Researcher: The target is a peptidase from Pseudomonadota, possibly a single domain of it.

Target sequence: MNDRELIFNDSKGHLVVIMGHVVERLIVYRQLHRQTPESAGVLIGERRGPHLVICDLSEPGLGDIRQRYRVNRKGSHHQSKVENVFIESEGTQQYLGEWHTHPEDIPSPSPTDSNSWVDIIADEPMLMLIVGREDFWLGKKERTKINILEKVEA

Starting minibinder sequence: MLTKEEKEELIKELRKKLEKILDEYLETLKDDFSKEERKEIKKSYLRAYNYYGNNMPVEEALEKVAYIFFQVLFGDEGEEIFKKVFN

Folding the sequences together gives this model.
Amino acid sequence: MNDRELIFNDSKGHLVVIMGHVVERLIVYRQLHRQTPESAGVLIGERRGPHLVICDLSEPGLGDIRQRYRVNRKGSHHQSKVENVFIESEGTQQYLGEWHTHPEDIPSPSPTDSNSWVDIIADEPMLMLIVGREDFWLGKKERTKINILEKVEA
Amino acid sequence: MLTKEEKEELIKELRKKLEKILDEYLETLKDDFSKEERKEIKKSYLRAYNYYGNNMPVEEALEKVAYIFFQVLFGDEGEEIFKKVFN
Repeated sequence: MNDRELIFNDSKGHLVVIMGHVVERLIVYRQLHRQTPESAGVLIGERRGPHLVICDLSEPGLGDIRQRYRVNRKGSHHQSKVENVFIESEGTQQYLGEWHTHPEDIPSPSPTDSNSWVDIIADEPMLMLIVGREDFWLGKKERTKINILEKVEA
Repeated sequence: MLTKEEKEELIKELRKKLEKILDEYLETLKDDFSKEERKEIKKSYLRAYNYYGNNMPVEEALEKVAYIFFQVLFGDEGEEIFKKVFN
């Protein structure tokens, strides 16, 4: 078991925890080399009151369209993963949002990212995670407002 | 069909080759990452591979690791090359 979980909070002290094995699976997709394509998937986990725990993810696979600066997450395996985990966890682990990689060291949303998030309206908070070469960007959308989360240093 | 023993030996050989490929990949990063940083990056890759090996059949874990490296090595063409090798 690894112990490299990441913890983020919002201005109200609400937490988002990324479990260590999820962090380690995310960072293998970092665009560390010029030829590494952009990767994307979905985030899966538990809602614990106002706090969120990312316990699992879907990963790139056959059927996705992946390029240096663009990914289209078309593979049916992403949705199948969400459905299987929901069933296997007896409903405690569910879709929490989406993740993708950026080729820069310290990531921030592109105009394309921001535009794609405008239409996300849900009853529960949704996460947007960007994995850069050296750091992460994490947003939490509550209805129409996106709050940028800050990493809690150990 | 391979025997259990033949499959285990093939898996050992594939794991060794994938670690060599990982070492070669990390060397391509020397302009951006120090030797110490590349050691830590290698450890993070190996921890993820251990997660896969512990949470899926070993053949599936090796296929996933190979998929990751075909993308790293071949960029946009990596998925098509992966399909030719694995299905």

Modeller: All the structures and binding outcomes here are predicted rather than measured.

Researcher: Does Q71E disrupt the binder's association with the target?

Modeller: No, predicted association is about the same. In the binder's third helix, Q71 rests against target P37 and R66 and hydrogen-bonds to R66. Glutamate only grazes them, despite a charge that could suit arginine. New contacts elsewhere, including a backbone hydrogen bond from binder L73 to target T36, may compensate. The starting design remains the parent sequence.

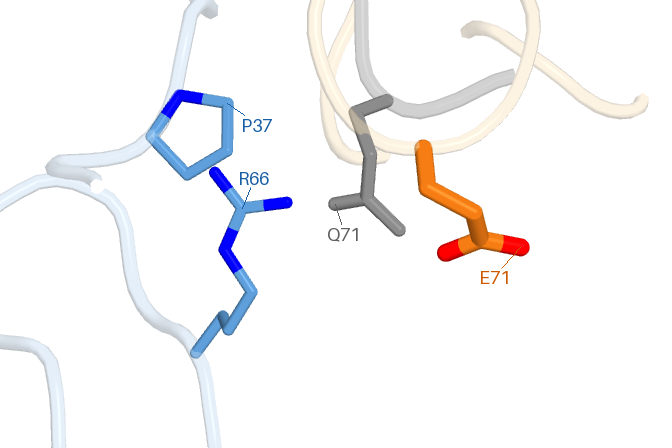
Q71E beside target P37 and R66, with the old side chain gray, the new one orange and target residues blue. Throughout, dashed lines are the polar contacts of just the one model drawn; the text counts only contacts that most of the models share.

Researcher: Would Y25L disrupt binding to the target?

Modeller: Yes, predicted binding weakens. Y25, in the binder's first helix, lies against target H33, whereas leucine finds no lasting partner. Binder K64 also loses its salt bridge to target E59. Whether either loss causes the decline is unclear, and the change is dropped.

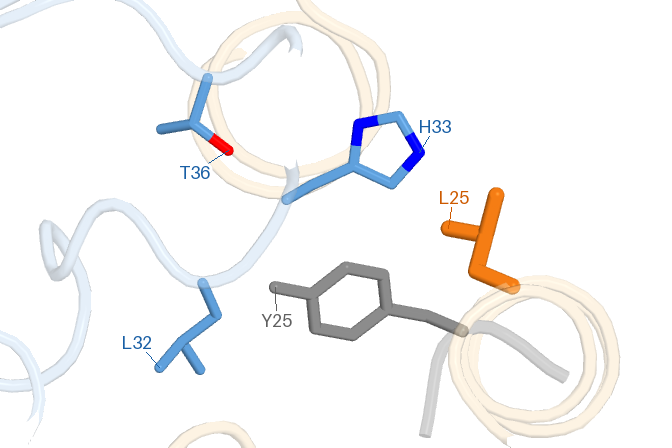
Y25L with target L32, H33 and T36.

Researcher: Suppose E13K+E63A+Q71E+L73F were introduced. What would happen to binding?

Modeller: It is predicted to improve, and this becomes the parent sequence. The changed side chains explain little. Binder positions 13 and 63 have no stable target contact before or after, E71 only brushes target P37 and I65, and F73 loses leucine's faint contact with target Q35. Elsewhere, binder E77 gains hydrogen bonds to target H33 and Q35, which may help, but no single change can take the credit.

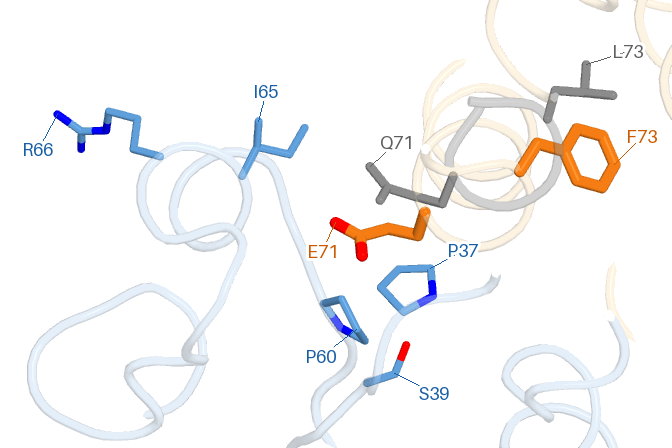
Q71E and L73F with target P37, I65 and R66.

Researcher: Does the binder bind the target better with Y52D?

Modeller: No, far worse in the prediction, with no reliable placement on the target. Y52, in the binder's second helix, lies against target R25 and E59 and hydrogen-bonds to E59. Aspartate probably fails to span that space, and it brings a negative charge near the glutamate. Tyrosine stays.

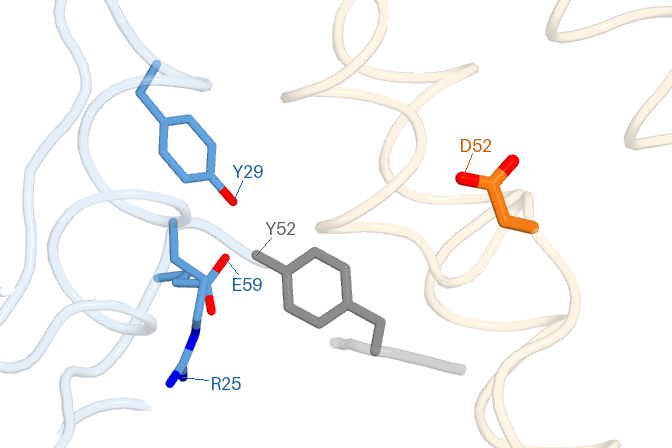
Y52D laid onto the parent sequence's pose, with target R25, Y29 and E59.

Researcher: Does A48H+G75W disrupt the binder's association with the target?

Modeller: Yes, predicted association is severely disrupted. A48, in the binder's second helix, just reaches target E24 and V28. Histidine presses against target R25 and V28, while binder R47 and Y52 lose their packing against target E24 and E59, respectively. The added bulk may crowd these neighbors. Binder loop position 75 has no lasting contact either way, but replacing a flexible glycine could also cost something. Neither change is kept.

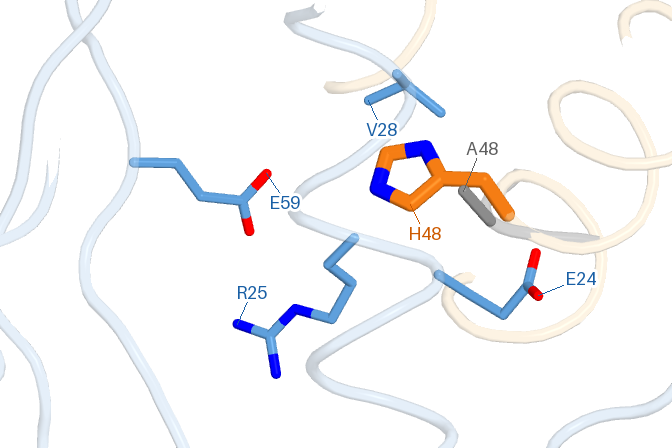
A48H with target E24, R25, V28 and E59.

Researcher: Would D32W+E40L+R47W+Y51Q disrupt binding to the target?

Modeller: Yes, modelled binding falls sharply, and no dependable pose emerges. In the parent sequence, R47 forms a salt bridge with target E24, while Y51 lies against target H21 and R25 and hydrogen-bonds to R25. Binder D32 only skims the target and E40 has no stable contact. Replacing R47 and Y51 in the second helix is therefore the likelier cause, though the effects cannot be separated. The parent sequence stands.

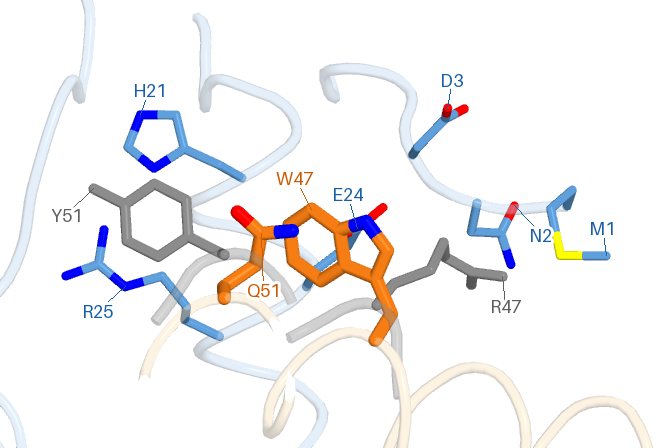
R47W and Y51Q laid onto the parent sequence's pose, with target H21, E24 and R25.

Researcher: Suppose the binder carried Y45M+R47Y. What would happen to its binding?

Modeller: It is expected to weaken greatly. Methionine still touches target V28 but lacks the hydroxyl with which tyrosine can hydrogen-bond to that residue's backbone. Binder Y47 spreads over target D3, H21 and E24, giving up arginine's salt bridge to E24. Packing may be a poor substitute for these polar links, although either change could dominate. Both are discarded.

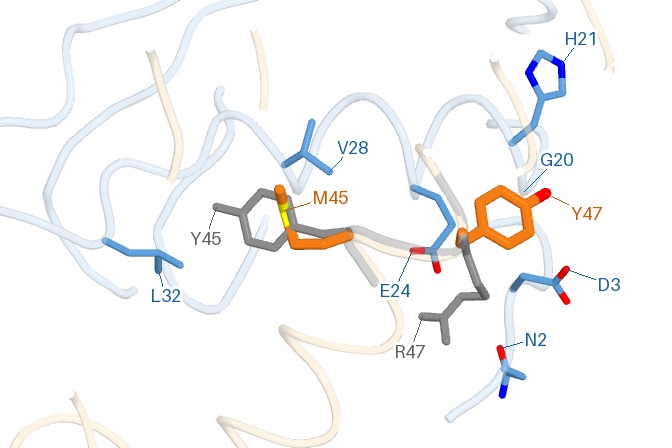
Y45M+R47Y with target D3, H21, E24 and V28.

Researcher: Does the binder bind better with K64E?

Modeller: No, predicted binding is far worse, and the binder's placement becomes uncertain. K64, in its third helix, forms a salt bridge with target E59 and a hydrogen bond to the backbone of target P60. Glutamate can supply neither and probably repels E59. Lysine is retained.

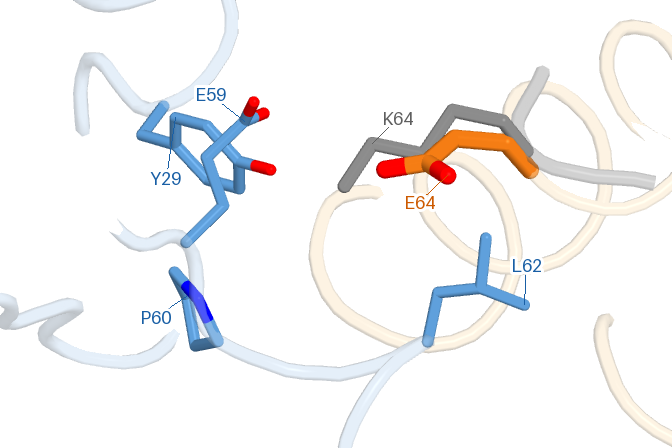
K64E with target Y29, E59, P60 and L62.

Researcher: Does I68E disrupt association with the target?

Modeller: Yes, modelled association is badly disrupted, leaving no trustworthy pose. I68, also in the binder's third helix, nestles against target V28 and Y29. Burying a charge on that hydrophobic patch would likely cost it its surrounding water with little in return. The change is dropped.

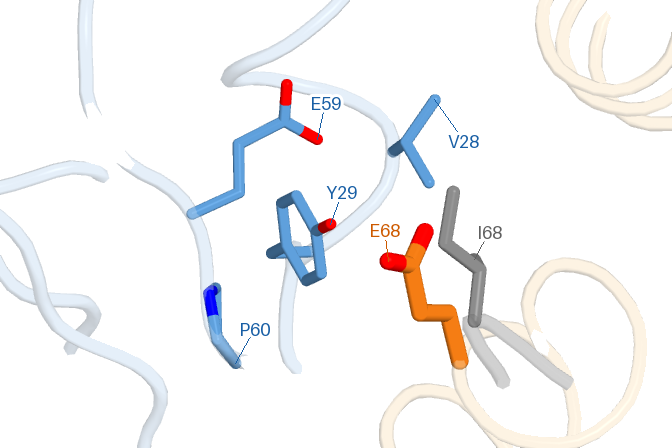
I68E laid onto the parent sequence's pose, with target V28 and Y29.

Researcher: Would Y67F+F86L disrupt binding?

Modeller: No, predicted binding looks undisturbed. At binder position 67, phenylalanine keeps the ring against target P60, G61 and L62, while losing contact with target I65 and the hydrogen bond to G61's backbone. That suggests the hydroxyl is dispensable here. Binder position 86 has no lasting target contact with either side chain. The parent sequence stays as it is.

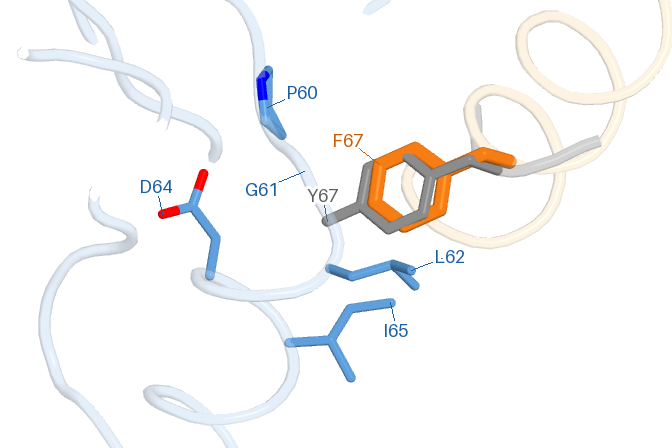
Y67F with target P60, G61, L62 and I65.

Researcher: Suppose Y25M+I68M were introduced. How would binding respond?

Modeller: It is predicted to improve, making this the parent sequence. Binder M25 gives up tyrosine's contact with target H33, and M68 covers target V28 and Y29 as isoleucine does. The binder shifts, so that its D32 hydrogen-bonds to target H33 and forms a salt bridge with target R34. Meanwhile, binder L29 leaves target L32 and H33, and binder R47 loses its salt bridge. The new seating may account for the gain, but this variant alone cannot assign it to either change.

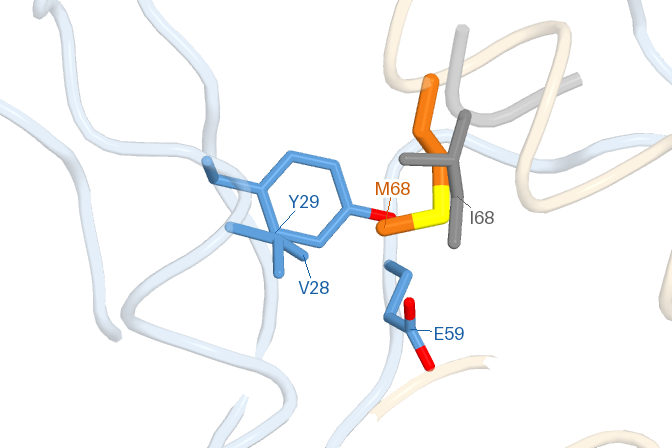
I68M with target V28, Y29 and E59.

Researcher: Does the binder bind the target better with F73Q+E79W?

Modeller: No, it is predicted to bind far worse. In the parent sequence's shifted pose, F73 of the third helix rests on target L32 and H33. Glutamine instead hydrogen-bonds to the target backbone at V28 and R30. The binder moves again, and its D32 and F33 lose hold of target H33. Position 79, in the binder's fourth helix, has no stable contact either way, so losing the phenylalanine ring is a plausible but unproven cause. Neither change is kept.

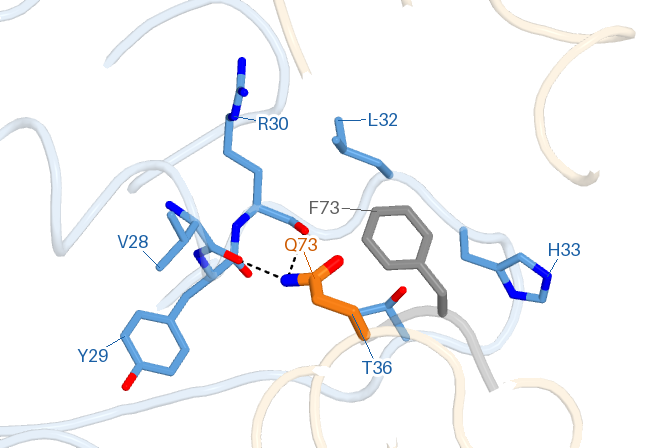
F73Q with target V28, R30, L32 and H33.

Researcher: Does Y52H disrupt the binder's association with the target?

Modeller: Yes, predicted association drops steeply. Histidine only grazes target R25 and E59, and the hydrogen bond to E59 disappears. As with aspartate, the shorter side chain seems unable to match tyrosine's combination of a broad ring and a far-reaching hydroxyl. Tyrosine stays.

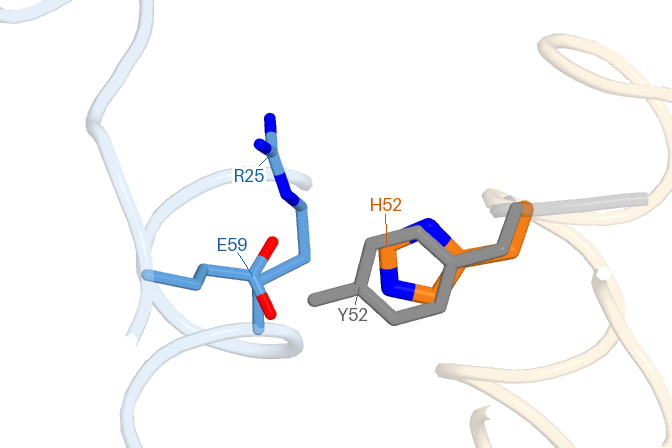
Y52H with target R25 and E59.

Researcher: Would M68I disrupt binding to the target?

Modeller: No, it enhances predicted binding and joins the parent sequence. Both side chains meet target V28 and Y29, so the contacts do not explain the gain, though the stiffer, branched isoleucine may fit more snugly. This reversal also isolates Y25M as the helpful part of Y25M+I68M. Leucine and methionine at binder position 25 both lose contact with target H33, so that loss cannot explain their opposite outcomes, which also arise in different parent sequences.

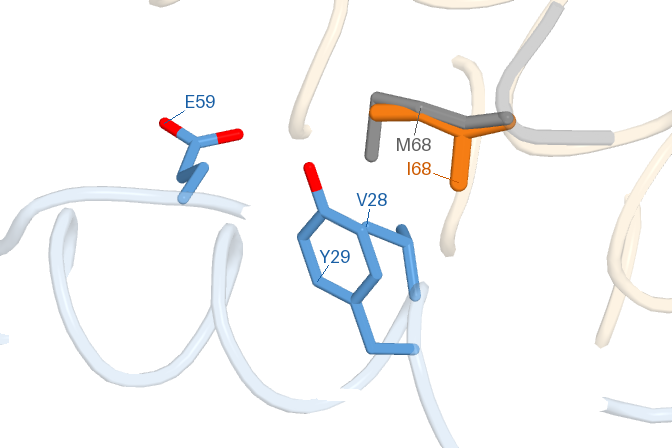
M68I with target V28, Y29 and E59.

Researcher: Suppose V72I were introduced. What would happen to binding?

Modeller: It is expected to weaken. V72, in the binder's third helix, sits against target T36 and hydrogen-bonds to it through the backbone. Isoleucine meets target Y29 instead, the pose shifts, and binder D32 and F33 part from target H33. One extra carbon may be enough to unseat this region, so valine is retained.

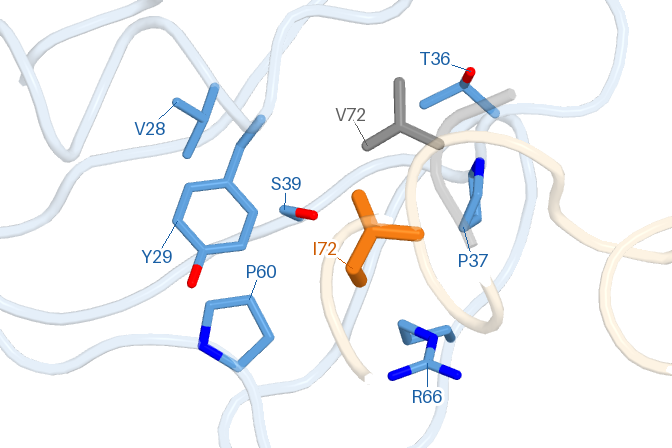
V72I with target Y29, T36 and P37.

Researcher: Does the binder bind better with Y45W+Y52F?

Modeller: No, modelled binding is far worse. Binder W45 still touches target V28 but loses the hydrogen bond to its backbone. Binder F52 keeps target R25 but loses both packing and hydrogen bonding with target E59. The pose also shifts, separating binder D32 and F33 from target H33. Aromatic rings alone appear insufficient at one or both positions, and neither change is kept.

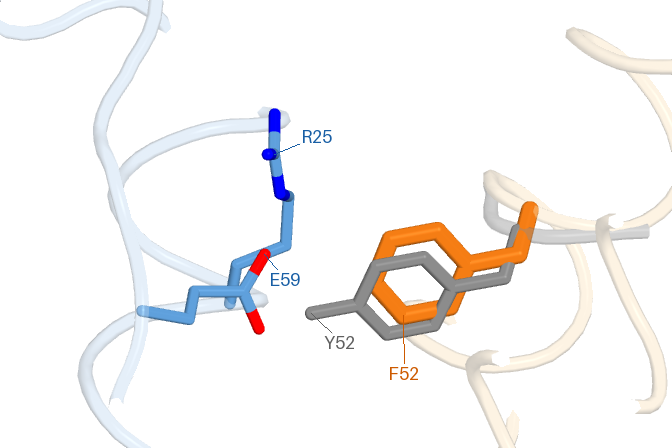
Y52F with target R25 and E59.

Researcher: Which design is best overall?

Modeller: The one carrying E13K+Y25M+E63A+Q71E+L73F. Its predicted binding is far better than the starting design's, and its interface is modelled with confidence.

Final sequence: MLTKEEKEELIKKLRKKLEKILDEMLETLKDDFSKEERKEIKKSYLRAYNYYGNNMPVEEALAKVAYIFFEVFFGDEGEEIFKKVFN

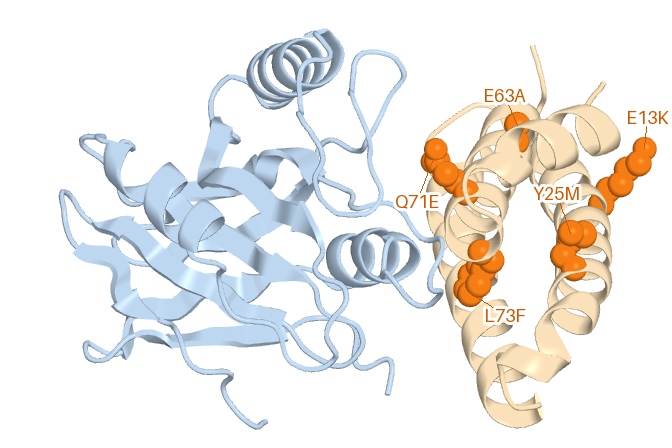
The final complex, with the target pale blue, the binder pale orange and side chains that differ from the start as orange spheres.

Researcher: What does this target want from a binder?

Modeller: The predictions favor hydrophobic packing surrounded by well-placed polar links. On the binder's second helix, they favor tyrosines that both pack and hydrogen-bond: Y45 at target V28, Y51 at target R25, and Y52 at target E59. The evidence is most direct for Y52, since the others change only in combination. The same caution applies to keeping binder R47 near target E24 and a small residue at binder position 48.

On the third helix, they favor a positive K64 opposite target E59, a branched hydrophobic I68 on target V28 and Y29, and a compact V72 against target T36. In the final model, binder E71 also pairs with target R66, binder F33 and F73 cover target L32, and binder D32 engages target H33 and R34. Methionine is favored at binder position 25 despite having no lasting target contact.

The predictions argue against acidic residues at binder positions 52, 64 and 68, shorter replacements for Y52, and extra bulk at position 72. They also discourage removing the hydroxyls of Y45 and Y52 together, whereas that of binder Y67 appears expendable.